The target was a bacterial universal stress protein with this sequence: MPVPMEIRTILVPVDGGPPSEAAVRYALSLAQEERTTLVFCHVQVPVPGYVLDEPLPTGMNVESPEALAWWSAHVLERAQARAAQLGLNARTCSVRANPVRGILDVARAQGVDLIIMGTHGRHGAARALLGSVTEEVLRRANVPVLILPPAAPPRSSGNVDAEDPGALA

The starting binder was an antibody Fv with these heavy and light chains: VH: QVQLKESGPGLVAPSQSLSITCTVSGFSSSSLSVHWVRQPPGKGLEWLGVIWSKGTTAYNSALMSRLSINRDNSKSQVFLKLNSLQTDDTAIYYCARGGIYSVNWLEYWGQGTLVTVSA VL: DIQMTQSPASLSASVGETVTITCRASENIYINLAWYQHKQGKSPQLLVYNAKYLAEGVPSRFSGSGSGTQFSLKINSLQPEDFGSYYCQHTDNGPYTFGGGTKLEIK

Predicted complex (target, then binder):
């Protein structure tokens, strides 16, 4: 008799960078409509060089609390909108705290069953080495932590890879 | 700063349709969701629906058969349409959106526009 | 849909008093609750998010508490500008319903 593992609430820490994007993509694919709630969490820290959909508003100081809040809202809205497009329930949390403490506090407060994270925070190095935040969350979390490698660089798109998709149908 | 402004018809007859436009200015509005809320006279706030940045919507269950929300990101506008109006649809209609703390909580609100449904 | 039951419906108090308003959710919403202030002739204003955190610019005499299904908003040492209506709203899963409201009037 298999032991049922019921995953109802999944926390996905996001920072707008490629490693967290892999975690978001996987969480969206794993979540089931009406059975799973996603919690997207952003810890507000300065993130120079990260890719977001839009630049800061003209005249906004890049180091100000307003700029951090603006980035946080955009990162979280992007994740929420993708979940909504798939009919998934999602919550968002933006926190100004130490990243490890922030993630763990949100996991407790939201009744999280699983944490999904990338191997690194803001730097999308191809190395498999864990970032310090991911490593500490893994050590201290009271729930399973799923850690995803960074997404591979895009392959050259082409008809060669398309020949296999039909065999899976 | 973020500002929202509702523009509506004022007076509408029963059985007709209501259309209200929310214009958002300040931060880029094309990236954030917009909610609609109304308040009938002498009553509380009633959440109507939300449209997310990519156009997906969710609606109040009691109204979803009559309600639609659309957006035009190139104009920073969101549109509310309510069909088959009844007199109890008389209310102040607000658009609102999230901000610093979450996209689900309503930090920024428009001034509201009164719509009266009367024969 | 999650139902939000707010009490009392109205409350009279004097400047300087402390008041508490409660909100009950029909199912567990964890901490996913916001409080708003709504004065006549003005737009609603966010006071508290995630049950207990004050929105920007909200005076420390306001405090939120609770989790699960029971929540409270406490206003210490009422000021003249605090009179008006107060609403809770859950943000757990849509529809994102409001409580029925509490009208706080000057005694």

Binder residues carry the prefix H: or L: and are numbered sequentially along each chain, not by an antibody scheme. Residues without a prefix belong to the target. All structures and binding changes described here were computed, not measured.

The site centred on a helix bearing Trp70, Glu77, Gln80 and Ala84, which faced the heavy-chain loops. Beside it, the light chain met Asn89 in a loop, Arg91 on a strand, and the end of another helix at Ala109 and Gln110. Each step edited the best design so far, called the working design.

## Step 1: L:Ile31Trp and L:Asn93Gln

Once L:Ile31Trp and L:Asn93Gln were in the sequence, predicted affinity was far lower. L:Ile31 in CDR-L1 had rested against Ala109, and L:Asn93 in CDR-L3 against Asn89. The variant could not be placed reliably on the target. Both replacements were larger, so crowding was plausible, but neither could be blamed alone. The starting design was retained.

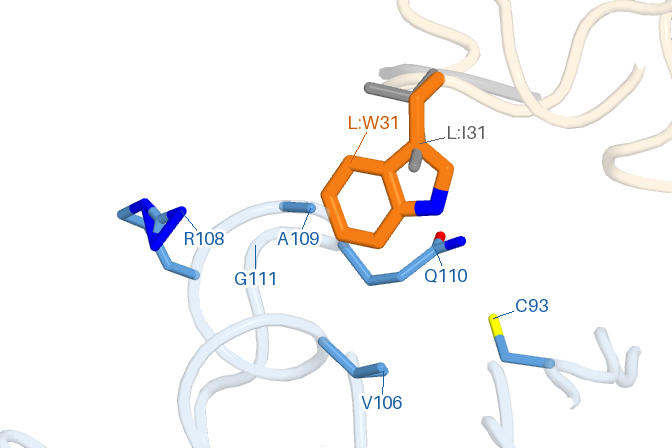
L:Ile31Trp is overlaid on the earlier pose near Ala109 and Gln110, with the old side chain gray, the new one orange and target residues blue. Dashes in these pictures mark polar contacts in a single prediction; the text follows the consensus of the predictions, so the two can differ.

## Step 2: H:Ser33Lys

The edit H:Ser33Lys had a favorable effect on predicted binding. Serine at this CDR-H1 position had made a backbone hydrogen bond to Glu77. Lysine kept it and added a hydrogen bond to Gln80, probably helped by its longer reach and a positive charge suited to the nearby glutamate.

Elsewhere, H:Trp52 gained a hydrogen bond to Gln80 and H:Ile100 settled against Glu66 and Trp70, while H:Ser31 lost its bonds to Glu54 and His74. This variant became the working design.

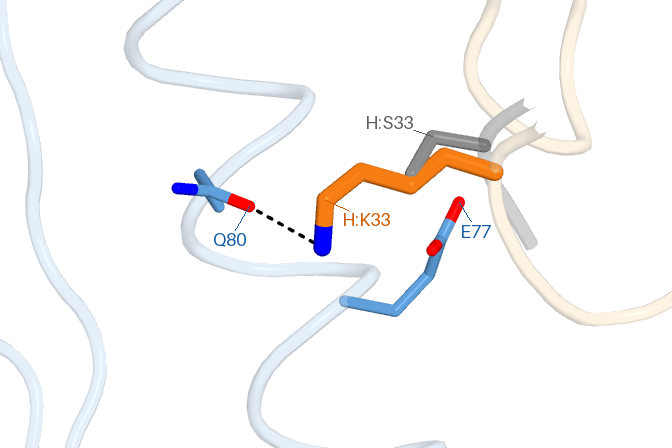
H:Ser33Lys is shown with Glu77 and Gln80.

## Step 3: H:Ser30Asp, H:Ser31Arg, H:Ile100Leu and L:Gly94Ala

Modelling H:Ser30Asp, H:Ser31Arg, H:Ile100Leu and L:Gly94Ala together suggested much poorer binding. H:Ser30 had hydrogen-bonded to Glu54, and H:Ile100 in CDR-H3 had fitted against Glu66, Ala69 and Trp70; the other two positions had made little or no contact. No dependable pose emerged. Aspartate may have repelled Glu54, or leucine's different branching may have spoiled the fit. All four edits were dropped.

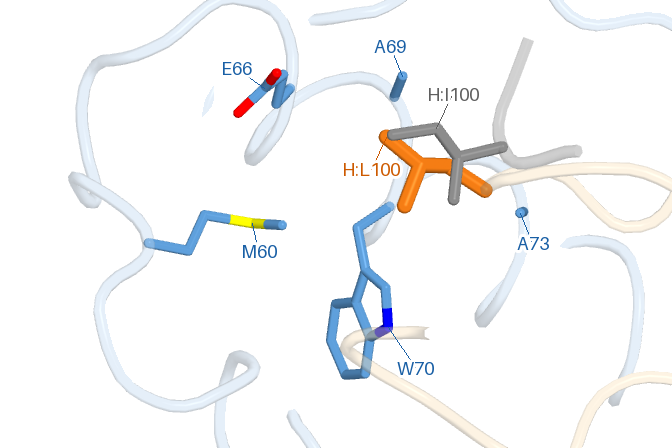
H:Ile100Leu is overlaid on the earlier pose beside Glu66, Ala69 and Trp70.

## Step 4: H:Lys33Ser and H:Ile100Phe

When it came to H:Lys33Ser with H:Ile100Phe, predicted binding got far worse. The pair removed the lysine that reached Gln80 and put a rigid ring where isoleucine had met the helix, leaving the binder's placement uncertain. Since H:Ser33 had supported a defined interface in the starting design, suspicion fell mainly on the bulk of phenylalanine. Neither edit was kept.

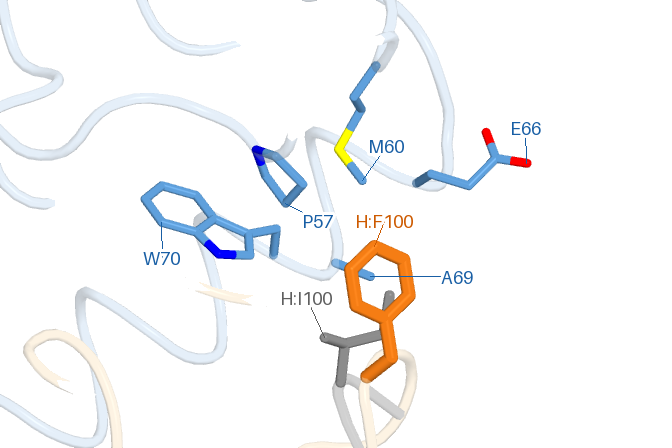
H:Ile100Phe is shown with Met60, Glu66, Ala69 and Trp70.

## Step 5: L:Tyr30Trp

If L:Tyr30Trp was introduced, binding was expected to stay about the same. Tyrosine in CDR-L1 had lain against Gln110 and Gly111, and the larger ring kept both contacts while extending to Ala109. However, H:Phe27 lost contact with Pro57 and H:Tyr101 with Glu66, which may have offset the gain. The working design kept tyrosine.

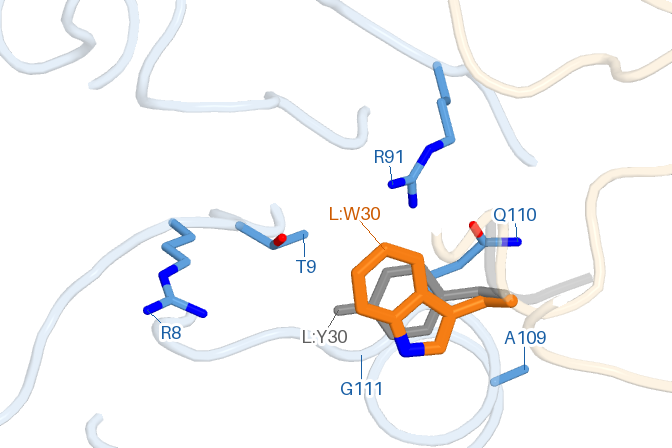
L:Tyr30Trp is shown with Arg91, Ala109, Gln110 and Gly111.

## Step 6: H:Ser30Ala, H:Tyr101Lys, H:Asn104Gly and L:Asn93Val

Under H:Ser30Ala, H:Tyr101Lys, H:Asn104Gly and L:Asn93Val, computed affinity moved sharply downward. Three of the old residues had made hydrogen bonds: H:Ser30 to Glu54, H:Asn104 to Thr92 and L:Asn93 to Asn89. Their replacements had no polar side chain to offer, and lysine removed the ring of H:Tyr101 that had lain on Glu66 and Ala69. Without a trustworthy structure for the variant, the share of each loss remained unknown. The set was discarded.

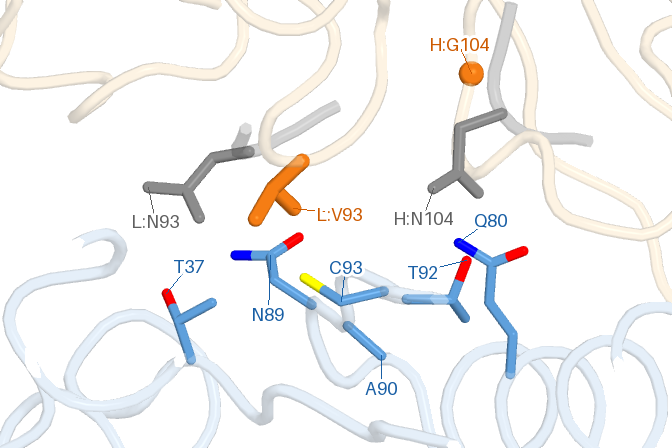
L:Asn93Val and H:Asn104Gly are overlaid on the earlier pose near Asn89 and Thr92.

## Step 7: L:Tyr30Leu and L:Thr91Ile

Once L:Tyr30Leu and L:Thr91Ile were in place, modelled affinity was much lower. L:Tyr30 had covered Gln110 and Gly111, whereas L:Thr91 in CDR-L3 had only grazed Arg91. The new complex could not be predicted with confidence. Leucine may have been a poor substitute for a flat ring, or isoleucine may have disturbed CDR-L3. Both edits were set aside.

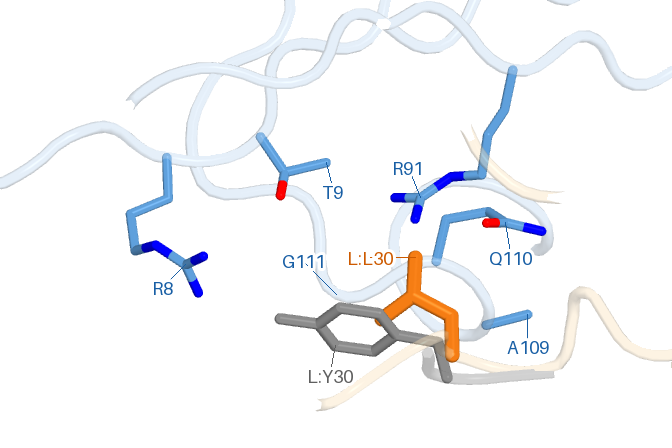
L:Tyr30Leu is overlaid on the earlier pose near Arg91, Gln110 and Gly111.

## Step 8: H:Ile100Val

The edit H:Ile100Val had a strongly unfavorable effect on predicted binding. Isoleucine had touched Glu66, Ala69 and Trp70, but valine, one carbon smaller, reached only Ala69. H:Phe27 also lost its contact with Pro57. Because both side chains are nonpolar and branched at the same atom, this single edit pointed to reach as the missing property. Isoleucine stayed.

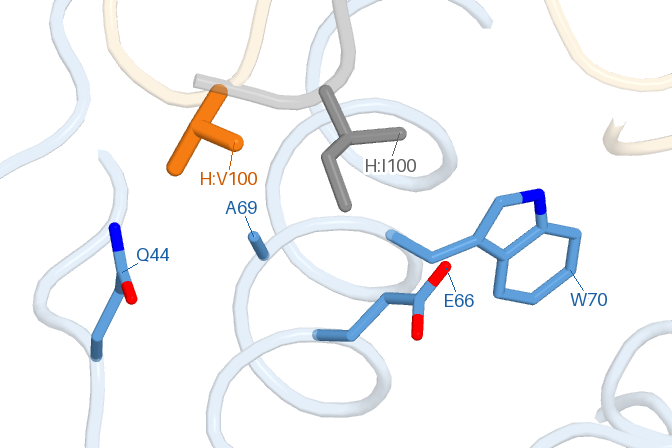
H:Ile100Val is shown with Glu66, Ala69 and Trp70.

## Step 9: H:Lys54Val and L:Asn93Arg

Modelling H:Lys54Val with L:Asn93Arg suggested better binding. In CDR-H2, a glancing contact between lysine and Asp53 gave way to an equally faint one between valine and Ala81. Arginine in CDR-L3 still lay against Asn89, though without asparagine's hydrogen bond. L:Tyr30 gained contact with Arg91, while H:Tyr101 lost Glu66. These exchanges did not clearly explain the improvement, and both edits entered the working design.

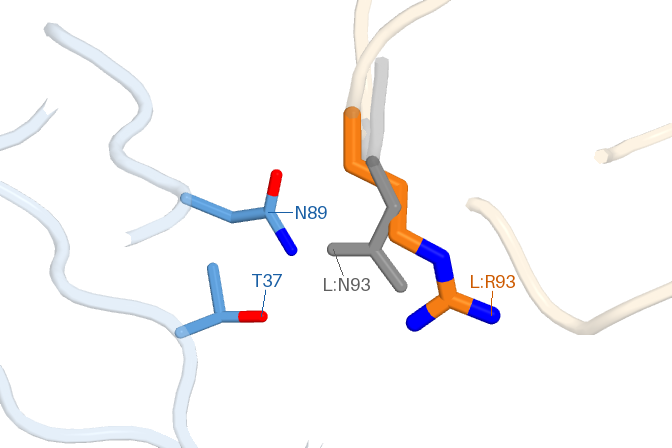
L:Asn93Arg is shown with Thr37 and Asn89.

## Step 10: H:Ser31Gly, H:Lys33Ser, L:Asp92Asn and L:Arg93Asn

As for H:Ser31Gly, H:Lys33Ser, L:Asp92Asn and L:Arg93Asn, predicted binding got worse. The working design had salt bridges from H:Lys33 to Glu77 and from L:Asp92 to Arg91, and the neutral replacements made only hydrogen bonds there. The bonds from H:Lys33 and H:Trp52 to Gln80 disappeared, L:Asn93 scarcely met Asn89, and H:Gly31 remained marginal.

The binder shifted and found other contacts, including a hydrogen bond from H:Ser102 to Thr92, but these apparently did not make up for the losses. The edits were not adopted.

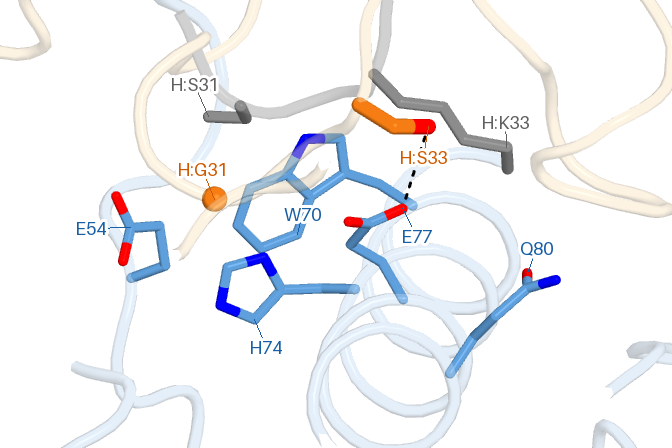
H:Lys33Ser and H:Ser31Gly are shown with His74, Glu77 and Gln80.

## Step 11: H:Ser28Gln, H:Lys33Asn, H:Thr56Gln and L:Ile31Asn

If H:Ser28Gln, H:Lys33Asn, H:Thr56Gln and L:Ile31Asn were introduced, binding was expected to weaken greatly. H:Gln28 lost serine's hydrogen bond to Trp70. H:Asn33, shorter than lysine and uncharged, kept only the backbone bond to Glu77. H:Gln56 preserved the contacts with Ala84 and Gln85, and L:Asn31 gained a hydrogen bond to Gln110. With H:Ile100 also parting from Glu66 and Trp70, a looser hold on the helix was the likely cause. The working design was unchanged.

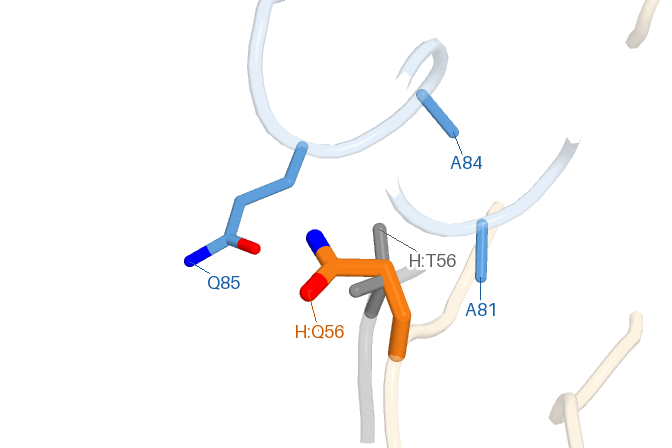
H:Thr56Gln is shown with Ala81, Ala84 and Gln85.

## Step 12: H:Ser31Gly

Under H:Ser31Gly alone, computed affinity hardly moved. Serine had only brushed Glu54, Trp70 and Glu77, and glycine still brushed the last two. H:Leu32 gained contact with Ala73 as H:Val103 lost Glu77. The serine side chain thus seemed dispensable, which implicated the other edits in step 10. The edit was not carried forward from this step.

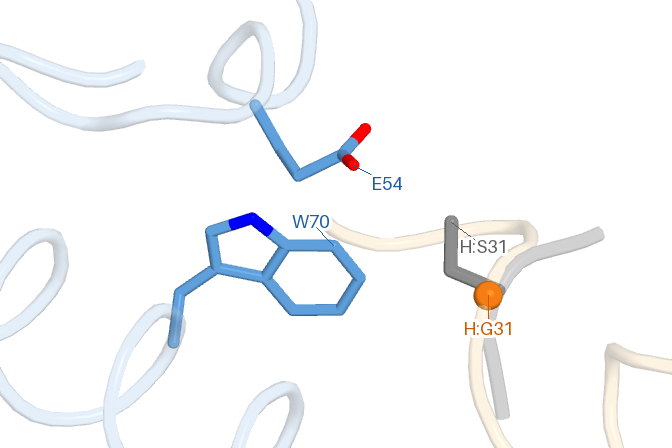
H:Ser31Gly is shown with Glu54 and Trp70.

## Step 13: H:Leu32Tyr and L:Asn32Gln

Once H:Leu32Tyr and L:Asn32Gln were in the sequence, predicted affinity was far lower. H:Leu32 had sat against Glu77, and L:Asn32 had hydrogen-bonded to Gln110. The variant had no reliable position on the target. Tyrosine might have crowded the helix, or glutamine's extra carbon might have carried its amide past its partner. Both edits were dropped.

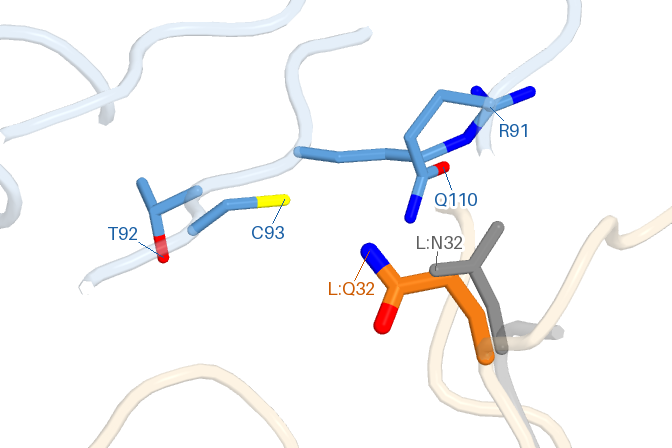
L:Asn32Gln is overlaid on the earlier pose near Arg91 and Gln110.

## Step 14: H:Ser31Tyr, H:Thr56Trp, H:Asn104Leu and L:Gly94Gln

Together, H:Ser31Tyr, H:Thr56Trp, H:Asn104Leu and L:Gly94Gln had a very unfavorable effect on modelled binding. H:Asn104 in CDR-H3 had hydrogen-bonded to both the backbone and side chain of Thr92, which nonpolar leucine could not reproduce. H:Trp56 kept Gln85 but lost Ala84, and L:Gln94 found no lasting partner. Although H:Tyr31 came to rest on Trp70, the bonds from H:Ser28 to Trp70 and H:Trp52 to Gln80 vanished. Added bulk seemed a poor trade for hydrogen bonds, and the set was rejected.

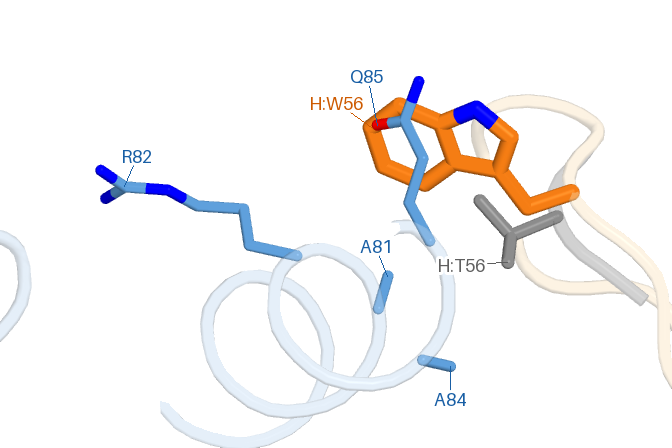
H:Thr56Trp is shown with Ala81, Arg82, Ala84 and Gln85.

## Step 15: L:Tyr30Phe

Modelling L:Tyr30Phe suggested essentially unchanged binding. Phenylalanine lay against Arg91, Gln110 and Gly111 just as tyrosine had. Taken with the tryptophan result, this implied that the ring did the work and the hydroxyl added little. The working design stayed as it was.

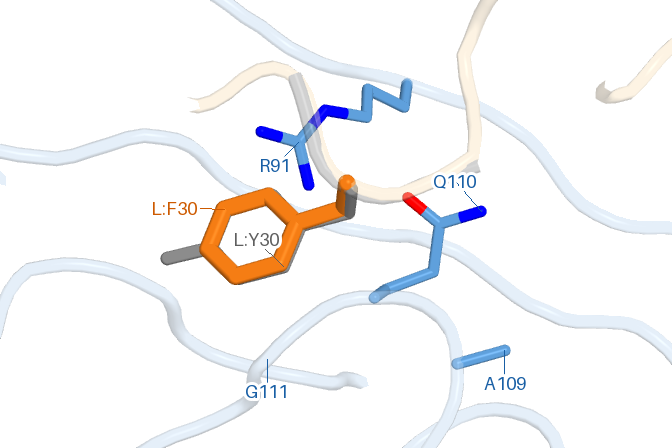
L:Tyr30Phe is shown with Arg91, Gln110 and Gly111.

## Step 16: H:Ser31Gly, H:Gly98Glu, L:Tyr30Phe and L:Gly94Trp

When it came to H:Ser31Gly, H:Gly98Glu, L:Tyr30Phe and L:Gly94Trp, predicted binding got better. L:Gly94 had only skimmed Asn89, whereas tryptophan reached Ala84, whose small nonpolar side chain can accommodate a broad ring. H:Glu98 in CDR-H3 lightly touched Glu77, where glycine had lacked a steady contact. H:Gly31 made a backbone hydrogen bond to His74, and L:Phe30 kept tyrosine's contacts.

Nearby, H:Leu32 moved from Glu77 to Ala73 and His74, H:Ser28 exchanged its hydrogen bond with Trp70 for packing, and H:Lys33 lost its salt bridge. Since H:Ser31Gly and L:Tyr30Phe had each been neutral alone, the new tryptophan contact was a plausible source of the gain, but no variant isolated it. All four edits were kept.

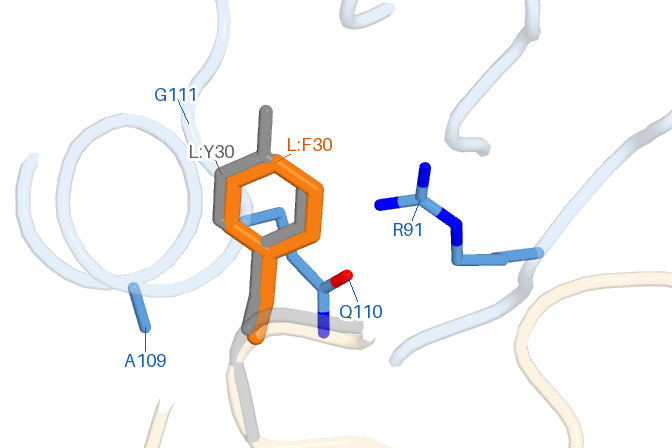
L:Tyr30Phe is shown beside Arg91, Ala109, Gln110 and Gly111.

## The resulting design

The best design overall came from step 16: VH: QVQLKESGPGLVAPSQSLSITCTVSGFSSSGLKVHWVRQPPGKGLEWLGVIWSVGTTAYNSALMSRLSINRDNSKSQVFLKLNSLQTDDTAIYYCAREGIYSVNWLEYWGQGTLVTVSA VL: DIQMTQSPASLSASVGETVTITCRASENIFINLAWYQHKQGKSPQLLVYNAKYLAEGVPSRFSGSGSGTQFSLKINSLQPEDFGSYYCQHTDRWPYTFGGGTKLEIK

It carried H:Ser31Gly, H:Ser33Lys, H:Lys54Val, H:Gly98Glu, L:Tyr30Phe, L:Asn93Arg and L:Gly94Trp. Its interface was modelled with confidence, and it was predicted to bind far better than the starting design.

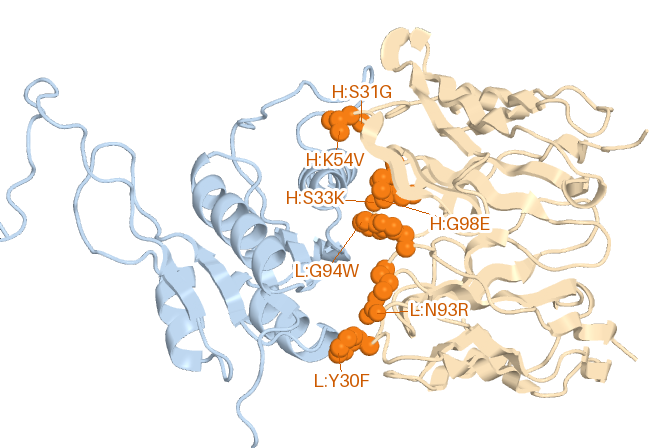
The final complex is shown with the target pale blue, the binder pale orange and side chains that differ from the start as orange spheres.

Along the target's central helix, the predictions favored lysine at H:33, long enough to lie on Glu77 and bond to Gln80, and isoleucine at H:100, fitted against Glu66, Ala69 and Trp70. H:Leu32, H:Trp52 and L:Trp94 supplied further packing, and H:Ser53 and H:Thr56 bonded to Glu77 and Gln85, respectively. Beside the helix, the favored designs kept short polar partners: H:Asn104 for Thr92, L:Asn32 for Gln110 and negatively charged L:Asp92 for Arg91. Tyrosine, phenylalanine and tryptophan served about equally at L:30.

The clearest change to avoid was shortening H:Ile100, and variants that reshaped or enlarged it also fared badly. On the less direct evidence of combined edits, the predictions also disfavored replacing H:Lys33 with a short neutral residue, neutralizing L:Asp92, removing the amide of H:Asn104 or the ring at L:30, and enlarging H:Leu32 and L:Asn32.